Substitutions in a minibinder against a bacterial Asn/Gln amidotransferase domain-containing protein

The target was an Asn/Gln amidotransferase domain-containing protein from Bacteria.

Target sequence, possibly a single domain of the protein: MVVIKRLVKQRQDSIEQFTAGGRADLAQAEEAEMAILKTYLPAEMPTDQIKAIALAKKTELGINDRAKIGILVGAVMKETKGQTDGKIVKEIVESLF

Starting minibinder sequence: PSKELIEKARRYLKLVKEYYKNVPYDELFYDGGLELHKVLVDLGIKRADIVLDFLIDEKYEEAIKFAEKILKEAEENQ

All structures and effects on binding were computed with a model rather than measured.

In round 1, changing binder Val39 to Ala was predicted to be neutral. Neither side chain at this helix 2 position kept a steady contact with the target, which probably explains why trimming it mattered so little. Binder Asp26 picked up a contact with target Val2, to no evident benefit. The starting design remained the reference, the best design so far.

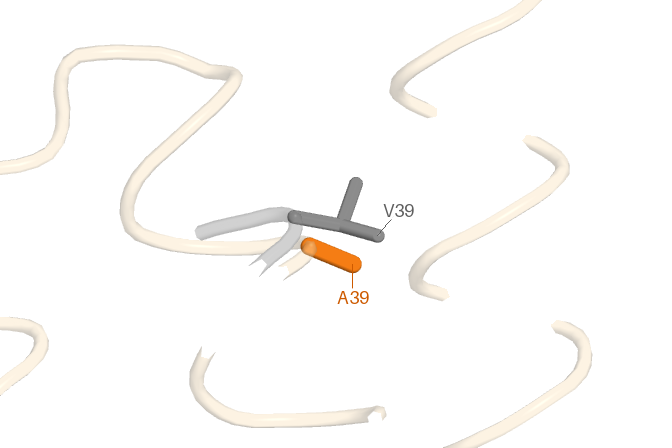
Binder Val39 to Ala, with no target residue near enough to draw; close-ups show the old side chain in gray, the new one in orange and target residues in blue. Only one of the repeated predictions is pictured each time, with dashes for its possible hydrogen bonds; a bond that most other predictions lack is treated as absent in the text.

Round 2 changed Asp57 to Gln in binder helix 3 and was expected to reduce affinity sharply. Asp57 had formed a salt bridge with target Lys87, and the variant could not be placed on the target with confidence. Gln can make hydrogen bonds but has no charge, so the result suggested that polarity alone was not enough opposite this lysine. The substitution was dropped.

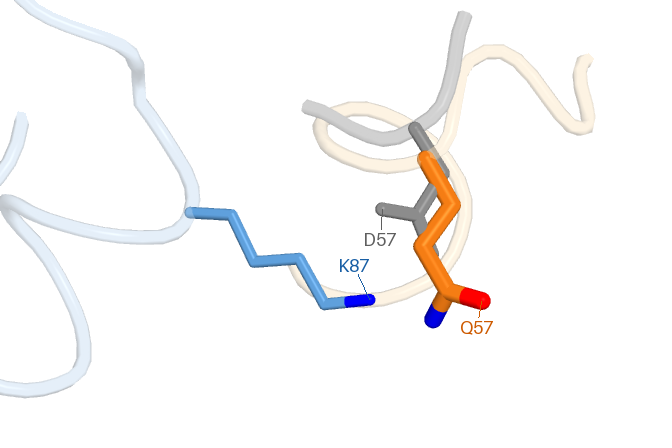
Binder Asp57 to Gln, shown with target Lys87.

Leu34 to Asn, in round 3, made the design a far poorer predicted binder and was discarded. From binder helix 2, Leu34 had rested against target Gly74 and Lys78; with Asn there was no reliable model of the complex. A helical glycine leaves a shallow hollow that a nonpolar side chain can cover, and the shorter, polar Asn was presumably ill suited to that job.

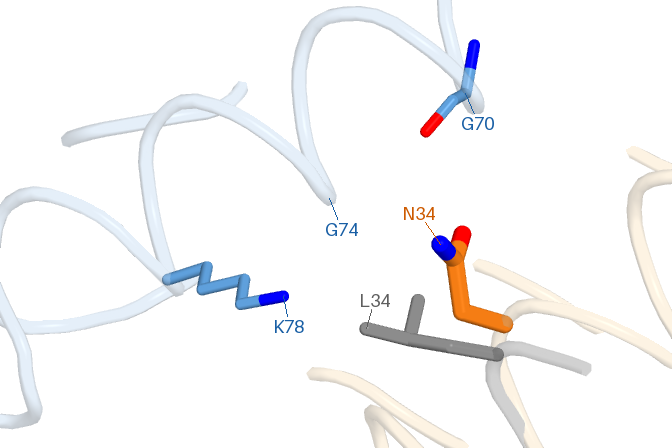
Binder Leu34 to Asn, shown with target Gly70, Gly74 and Lys78.

Round 4 tried Leu34 to Met, which was predicted to impair binding, though less severely than Asn. Met preserved the nonpolar character of the residue facing target Gly74 and Lys78, yet its binding mode was also uncertain. The site seemed to depend on shape as well, with the compact Leu fitting better than a long, flexible chain. Leu34 stayed.

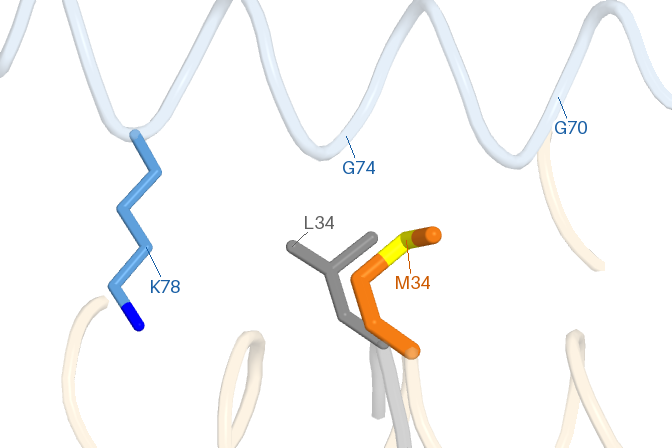
Binder Leu34 to Met, with target Gly70, Gly74 and Lys78 nearby.

In round 5, Tyr30 to Trp in binder helix 2 was predicted to be highly damaging. Tyr30 had lain against target Met77, Lys78 and Lys81 and made a hydrogen bond to the Met77 backbone. The Trp variant had no dependable placement. Its larger ring, which also lacks the hydroxyl, may not have fitted among these side chains, and it was not adopted.

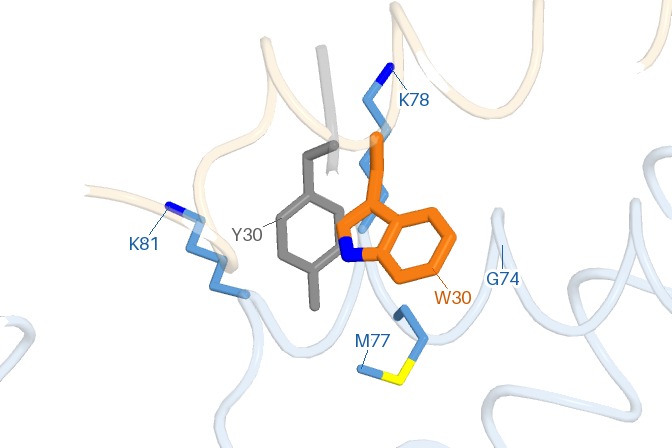
Binder Tyr30 to Trp, shown with target Gly74, Met77, Lys78 and Lys81.

Round 6 replaced His37 with Trp, also in binder helix 2, and was predicted to be strongly deleterious. His37 had sat against target Gly70 and Ile71, where the absence of a glycine side chain allows a close approach. The model could not settle on a complex for the variant, plausibly because the bulkier ring held the helices apart. The starting design was still the reference.

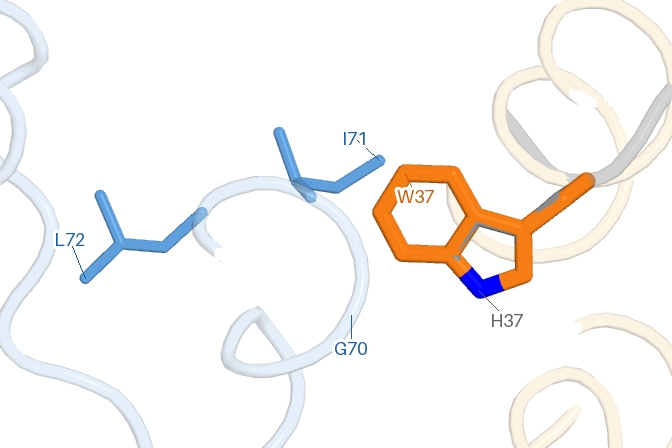
Binder His37 to Trp, with the variant laid onto the earlier design's pose beside target Gly70, Ile71 and Leu72.

In round 7, Val23 to Lys, in the binder loop before helix 2, was expected to enhance affinity. Neither residue touched the target steadily, but the surrounding contacts changed. Binder Tyr25 came to lie against target Arg6, while binder Pro24 left target Val2, binder Asp26 lost its salt bridge with target Lys5, and binder Tyr30 lost its hydrogen bond to the target Met77 backbone. The gain may have come indirectly from a repositioned loop, although the contacts did not establish this. The Lys23 variant became the reference.

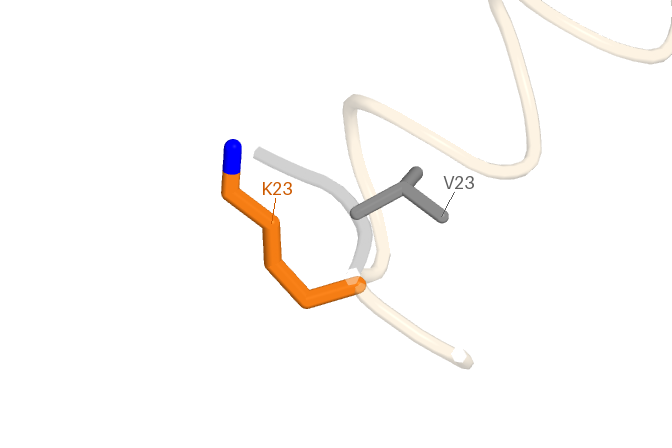
Binder Val23 to Lys, with no target residue within drawing range.

Round 8 changed binder Asp57 to Gly and yielded a poorer predicted binder, so it was set aside. The salt bridge with target Lys87 disappeared with the side chain, and binder Tyr25 also lost contact with target Arg6. Gly and Gln differ greatly in size but both remove the negative charge, which pointed to that charge as the useful feature of Asp57.

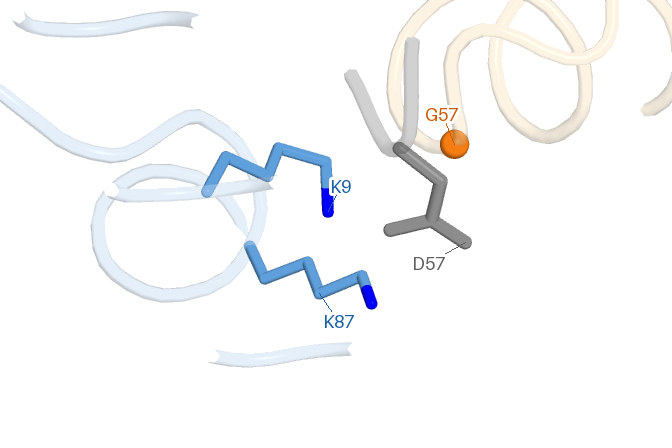
Binder Asp57 to Gly, shown with target Lys9 and Lys87.

Glu35 to Lys in binder helix 2, the substitution of round 9, was expected to reduce affinity. Glu35 had formed a salt bridge with target Lys78, whereas Lys35 found no steady partner. The bridge from binder Asp57 to target Lys87 was lost too. Reversing the charge beside a target lysine probably turned attraction into repulsion, and Glu35 was retained.

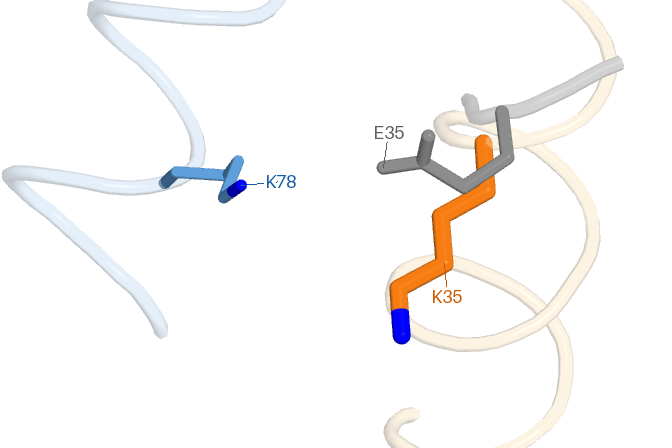
Binder Glu35 to Lys, shown with target Lys78.

Round 10 combined Tyr25 to Gln, Glu35 to Gly and Val41 to Trp, all in binder helix 2, and the set was predicted to be deleterious. Gln25 gave up the contact with target Arg6, and Gly35 gave up the salt bridge with target Lys78. Trp41 reached target Arg66 and Ala67, where Val41 had touched target Lys68 and Ile71.

The binder also shifted on the target. Its Phe29 moved from target Met77 to Gly74, and its Tyr30 left target Lys81 to rest on Gly74 and hydrogen-bond to that residue's backbone, while its Leu34 lost contact with Gly74. The new contacts apparently did not make up for the old ones. No single substitution could be blamed, and none was kept.

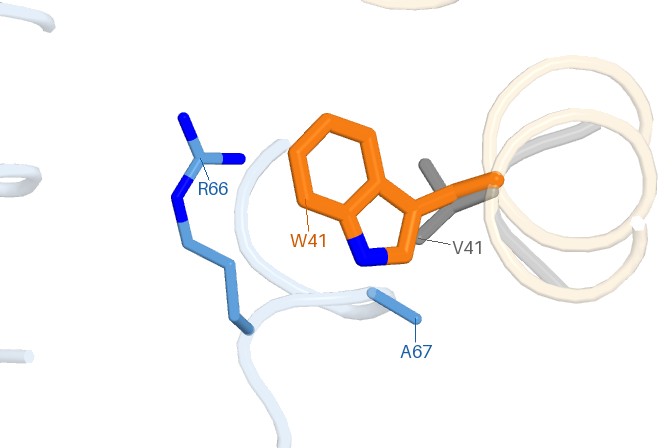
Binder Val41 to Trp, with the old binder laid onto the new pose and target Arg66 and Ala67 drawn.

In round 11, Phe29 to Tyr in binder helix 2 was predicted to impair binding. Both rings lay against target Met77, but binder Ile56 lost its own contact with that methionine. The added hydroxyl may have been awkward in this nonpolar spot, though the contacts gave only a partial explanation. The reference kept Phe29.

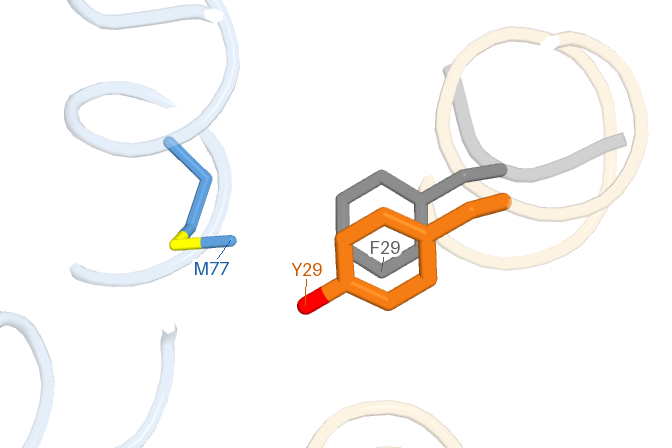
Binder Phe29 to Tyr, shown with target Met77.

Round 12 changed Asp49 to Gly in binder helix 3 and was expected to reduce affinity greatly. Asp49 had only grazed target Gly70, yet the variant had no trustworthy docked structure. So faint a contact hardly accounted for the loss. Glycine is a poor helix former, and it may have loosened the helix that presented binder Leu52, Asp53, Ile56 and Asp57. The variant was rejected.

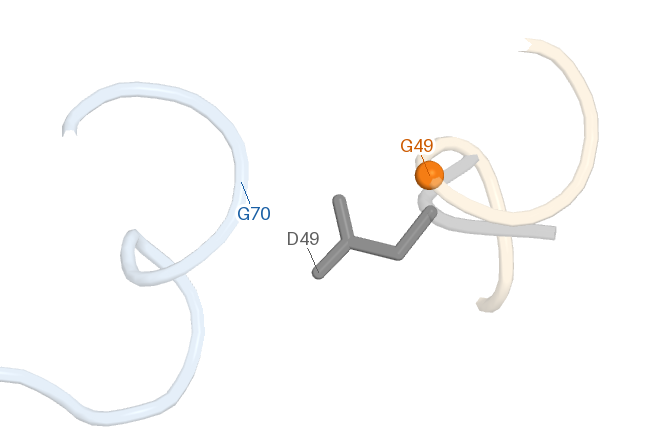
Binder Asp49 to Gly, with the variant laid onto the earlier design's pose next to target Gly70.

With binder Leu34 to Ile in round 13, the design was a poorer predicted binder. Ile reached the same target residues as Leu, Gly74 and Lys78, so no lost contact explained the result. Ile branches closer to the backbone and may have filled the hollow less well. Together with Asn and Met, it suggested a preference for the particular shape of Leu, which stayed in place.

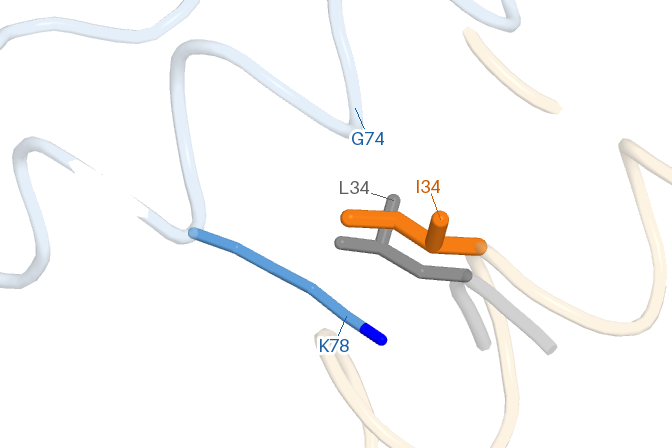
Binder Leu34 to Ile, shown with target Gly74 and Lys78.

Round 14 applied binder Tyr30 to Trp to the Lys23 reference, and it was predicted to impair binding severely. Here Tyr30 had rested on target Lys78 and Lys81, and the variant again could not be positioned reliably. Because this reference already lacked the backbone hydrogen bond, ring size or shape was a likelier cause than loss of that bond. Tyr30 was retained.

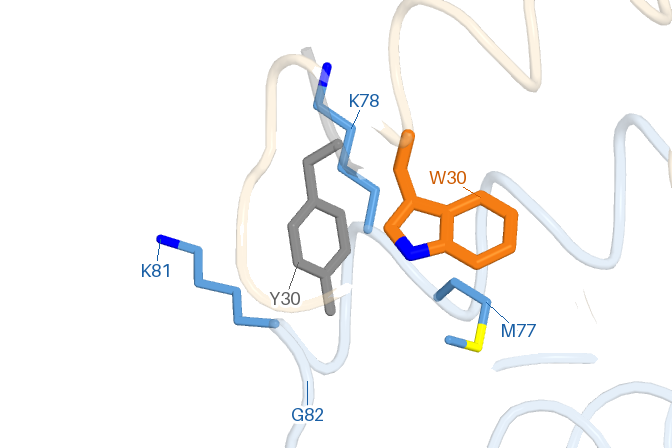
Binder Tyr30 to Trp, shown with target Met77, Lys78, Lys81 and Gly82.

Round 15 introduced Glu7 to Lys in binder helix 1, Leu43 to Ala in helix 2 and Asp49 to Met in helix 3, which together were predicted to be beneficial. Positions 7 and 43 had no steady target contact before or after. Met49 lay against target Gly70 and Lys90, where Asp49 had barely reached Gly70, and binder Ile56 lost contact with target Met77. Unlike Gly, Met favors a helix and offers a long nonpolar chain, making it a plausible contributor, but its effect was not isolated. All three substitutions passed into the new reference.

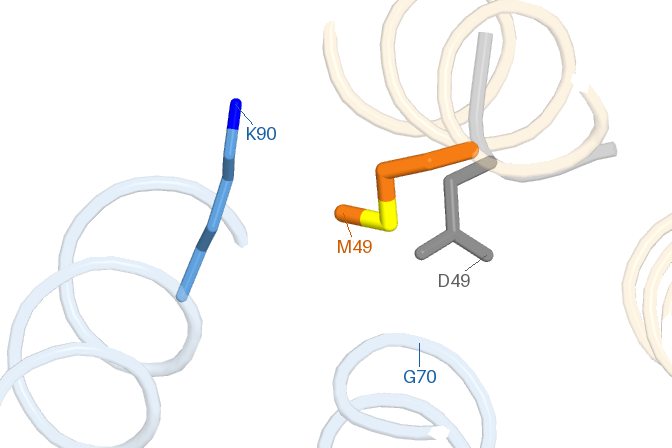
Binder Asp49 to Met, shown with target Gly70 and Lys90.

In round 16, binder Tyr25 to Phe, Glu35 to Ile and Asp53 to Leu were jointly predicted to be very damaging. Tyr25 had touched target Arg6, while Glu35 and Asp53 had formed salt bridges with target Lys78 and Lys90, respectively. No convincing complex emerged for the variant. Exchanging acidic residues for nonpolar ones opposite a lysine-rich surface was a likely cause, but the individual effects could not be separated. The set was discarded.

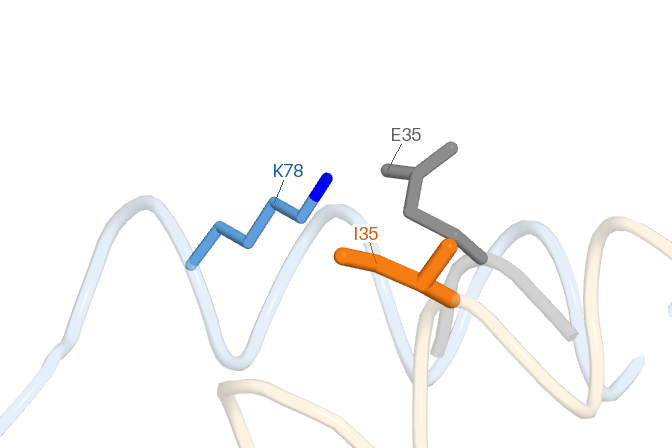
Binder Glu35 to Ile, with the variant laid onto the earlier design's pose beside target Lys78.

Pro24 to Glu, in round 17, was predicted to improve binding. Neither residue at this binder loop position made a steady target contact, and binder Tyr25 lost its contact with target Arg6, so the contacts did not explain the gain. Removing the proline may have freed the loop, or the added negative charge may have suited the basic target surface. This variant became the reference.

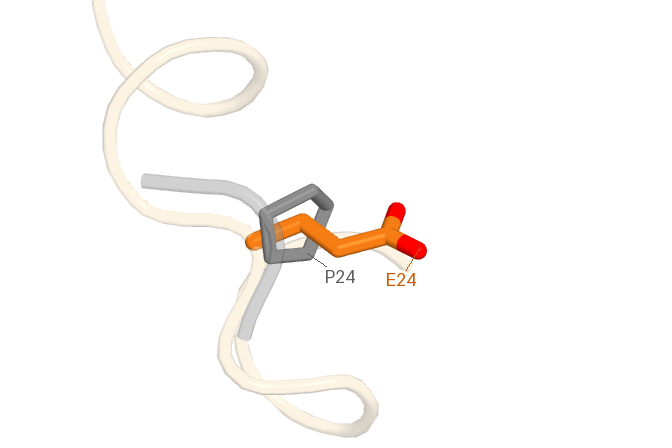
Binder Pro24 to Glu, with the old binder laid onto the new pose and no target residue close enough to draw.

Round 18 changed Asp26 to Glu in binder helix 2 and was predicted to be tolerated, with no clear gain or loss. Asp26 had no steady partner in the reference, and the longer Glu only brushed target Val2. An unchanged charge at the edge of the interface fitted this outcome, and the reference stood.

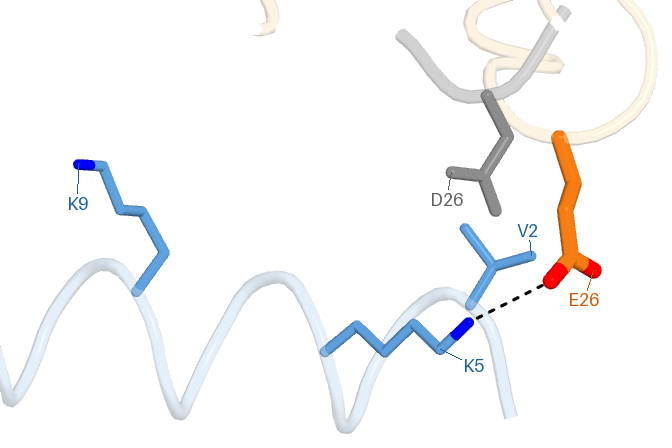
Binder Asp26 to Glu, shown with target Val2, Lys5 and Lys9.

In round 19, binder Lys23 to Arg was expected to leave affinity about the same. Lys23 had been marginally in touch with target Arg6, and Arg23 was marginally in touch with target Asp13. Either long, positive side chain seemed to serve in this loop, and Lys23 was kept.

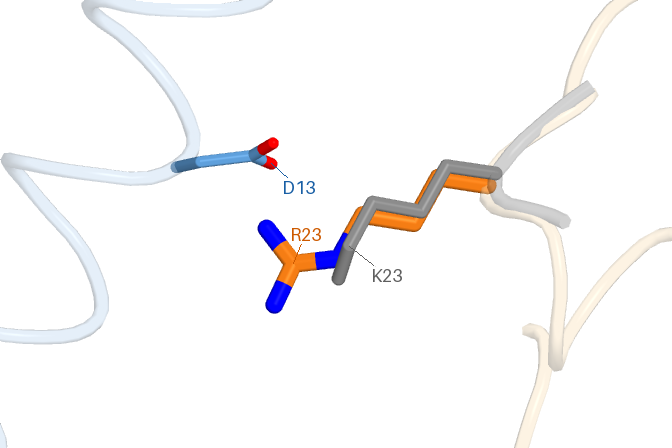
Binder Lys23 to Arg, shown with target Asp13.

The best design overall was the reference from round 17, a far better predicted binder than the start, with a confidently modelled interface. It carried Glu7 to Lys, Val23 to Lys, Pro24 to Glu, Leu43 to Ala and Asp49 to Met.

Final minibinder sequence: PSKELIKKARRYLKLVKEYYKNKEYDELFYDGGLELHKVLVDAGIKRAMIVLDFLIDEKYEEAIKFAEKILKEAEENQ

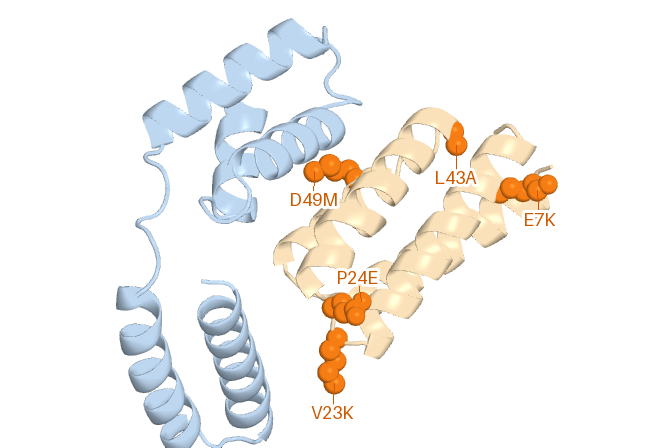
The whole final complex, with the target in pale blue, the binder in pale orange and the side chains that differ from the start as orange spheres.

Overall, the predictions favored closely fitting side chains from binder helices 2 and 3 along the target helix running through Gly70 to Lys78. They preferred binder Leu34 over target Gly74 and Lys78, binder Phe29 on target Met77, binder Tyr30 against target Met77, Lys78 and Lys81, and binder His37 on target Gly70 and Ile71. Binder Lys38 and Val41 also covered target Ile71, binder Leu52 met target Gly70 and Val73, and binder Ile56 met target Gly86, Lys87 and Lys90, although none of these was varied alone.

Around that core, the predictions favored acidic partners for the target's lysines: binder Glu35 for Lys78, Asp57 for Lys87 and, on less direct evidence, Asp53 for Lys90. They also favored Lys or Arg at binder position 23 and Glu at 24, beside the Tyr25 that finally rested on target Lys9. Binder Met49, against target Gly70 and Lys90, was favored as part of a group with binder Lys7 and Ala43. The changes to avoid, by these predictions, were larger rings at binder positions 30 and 37, a hydroxyl on Phe29, even conservative replacements of Leu34, glycine at 49, and removal or reversal of the negative charges facing the target's lysines.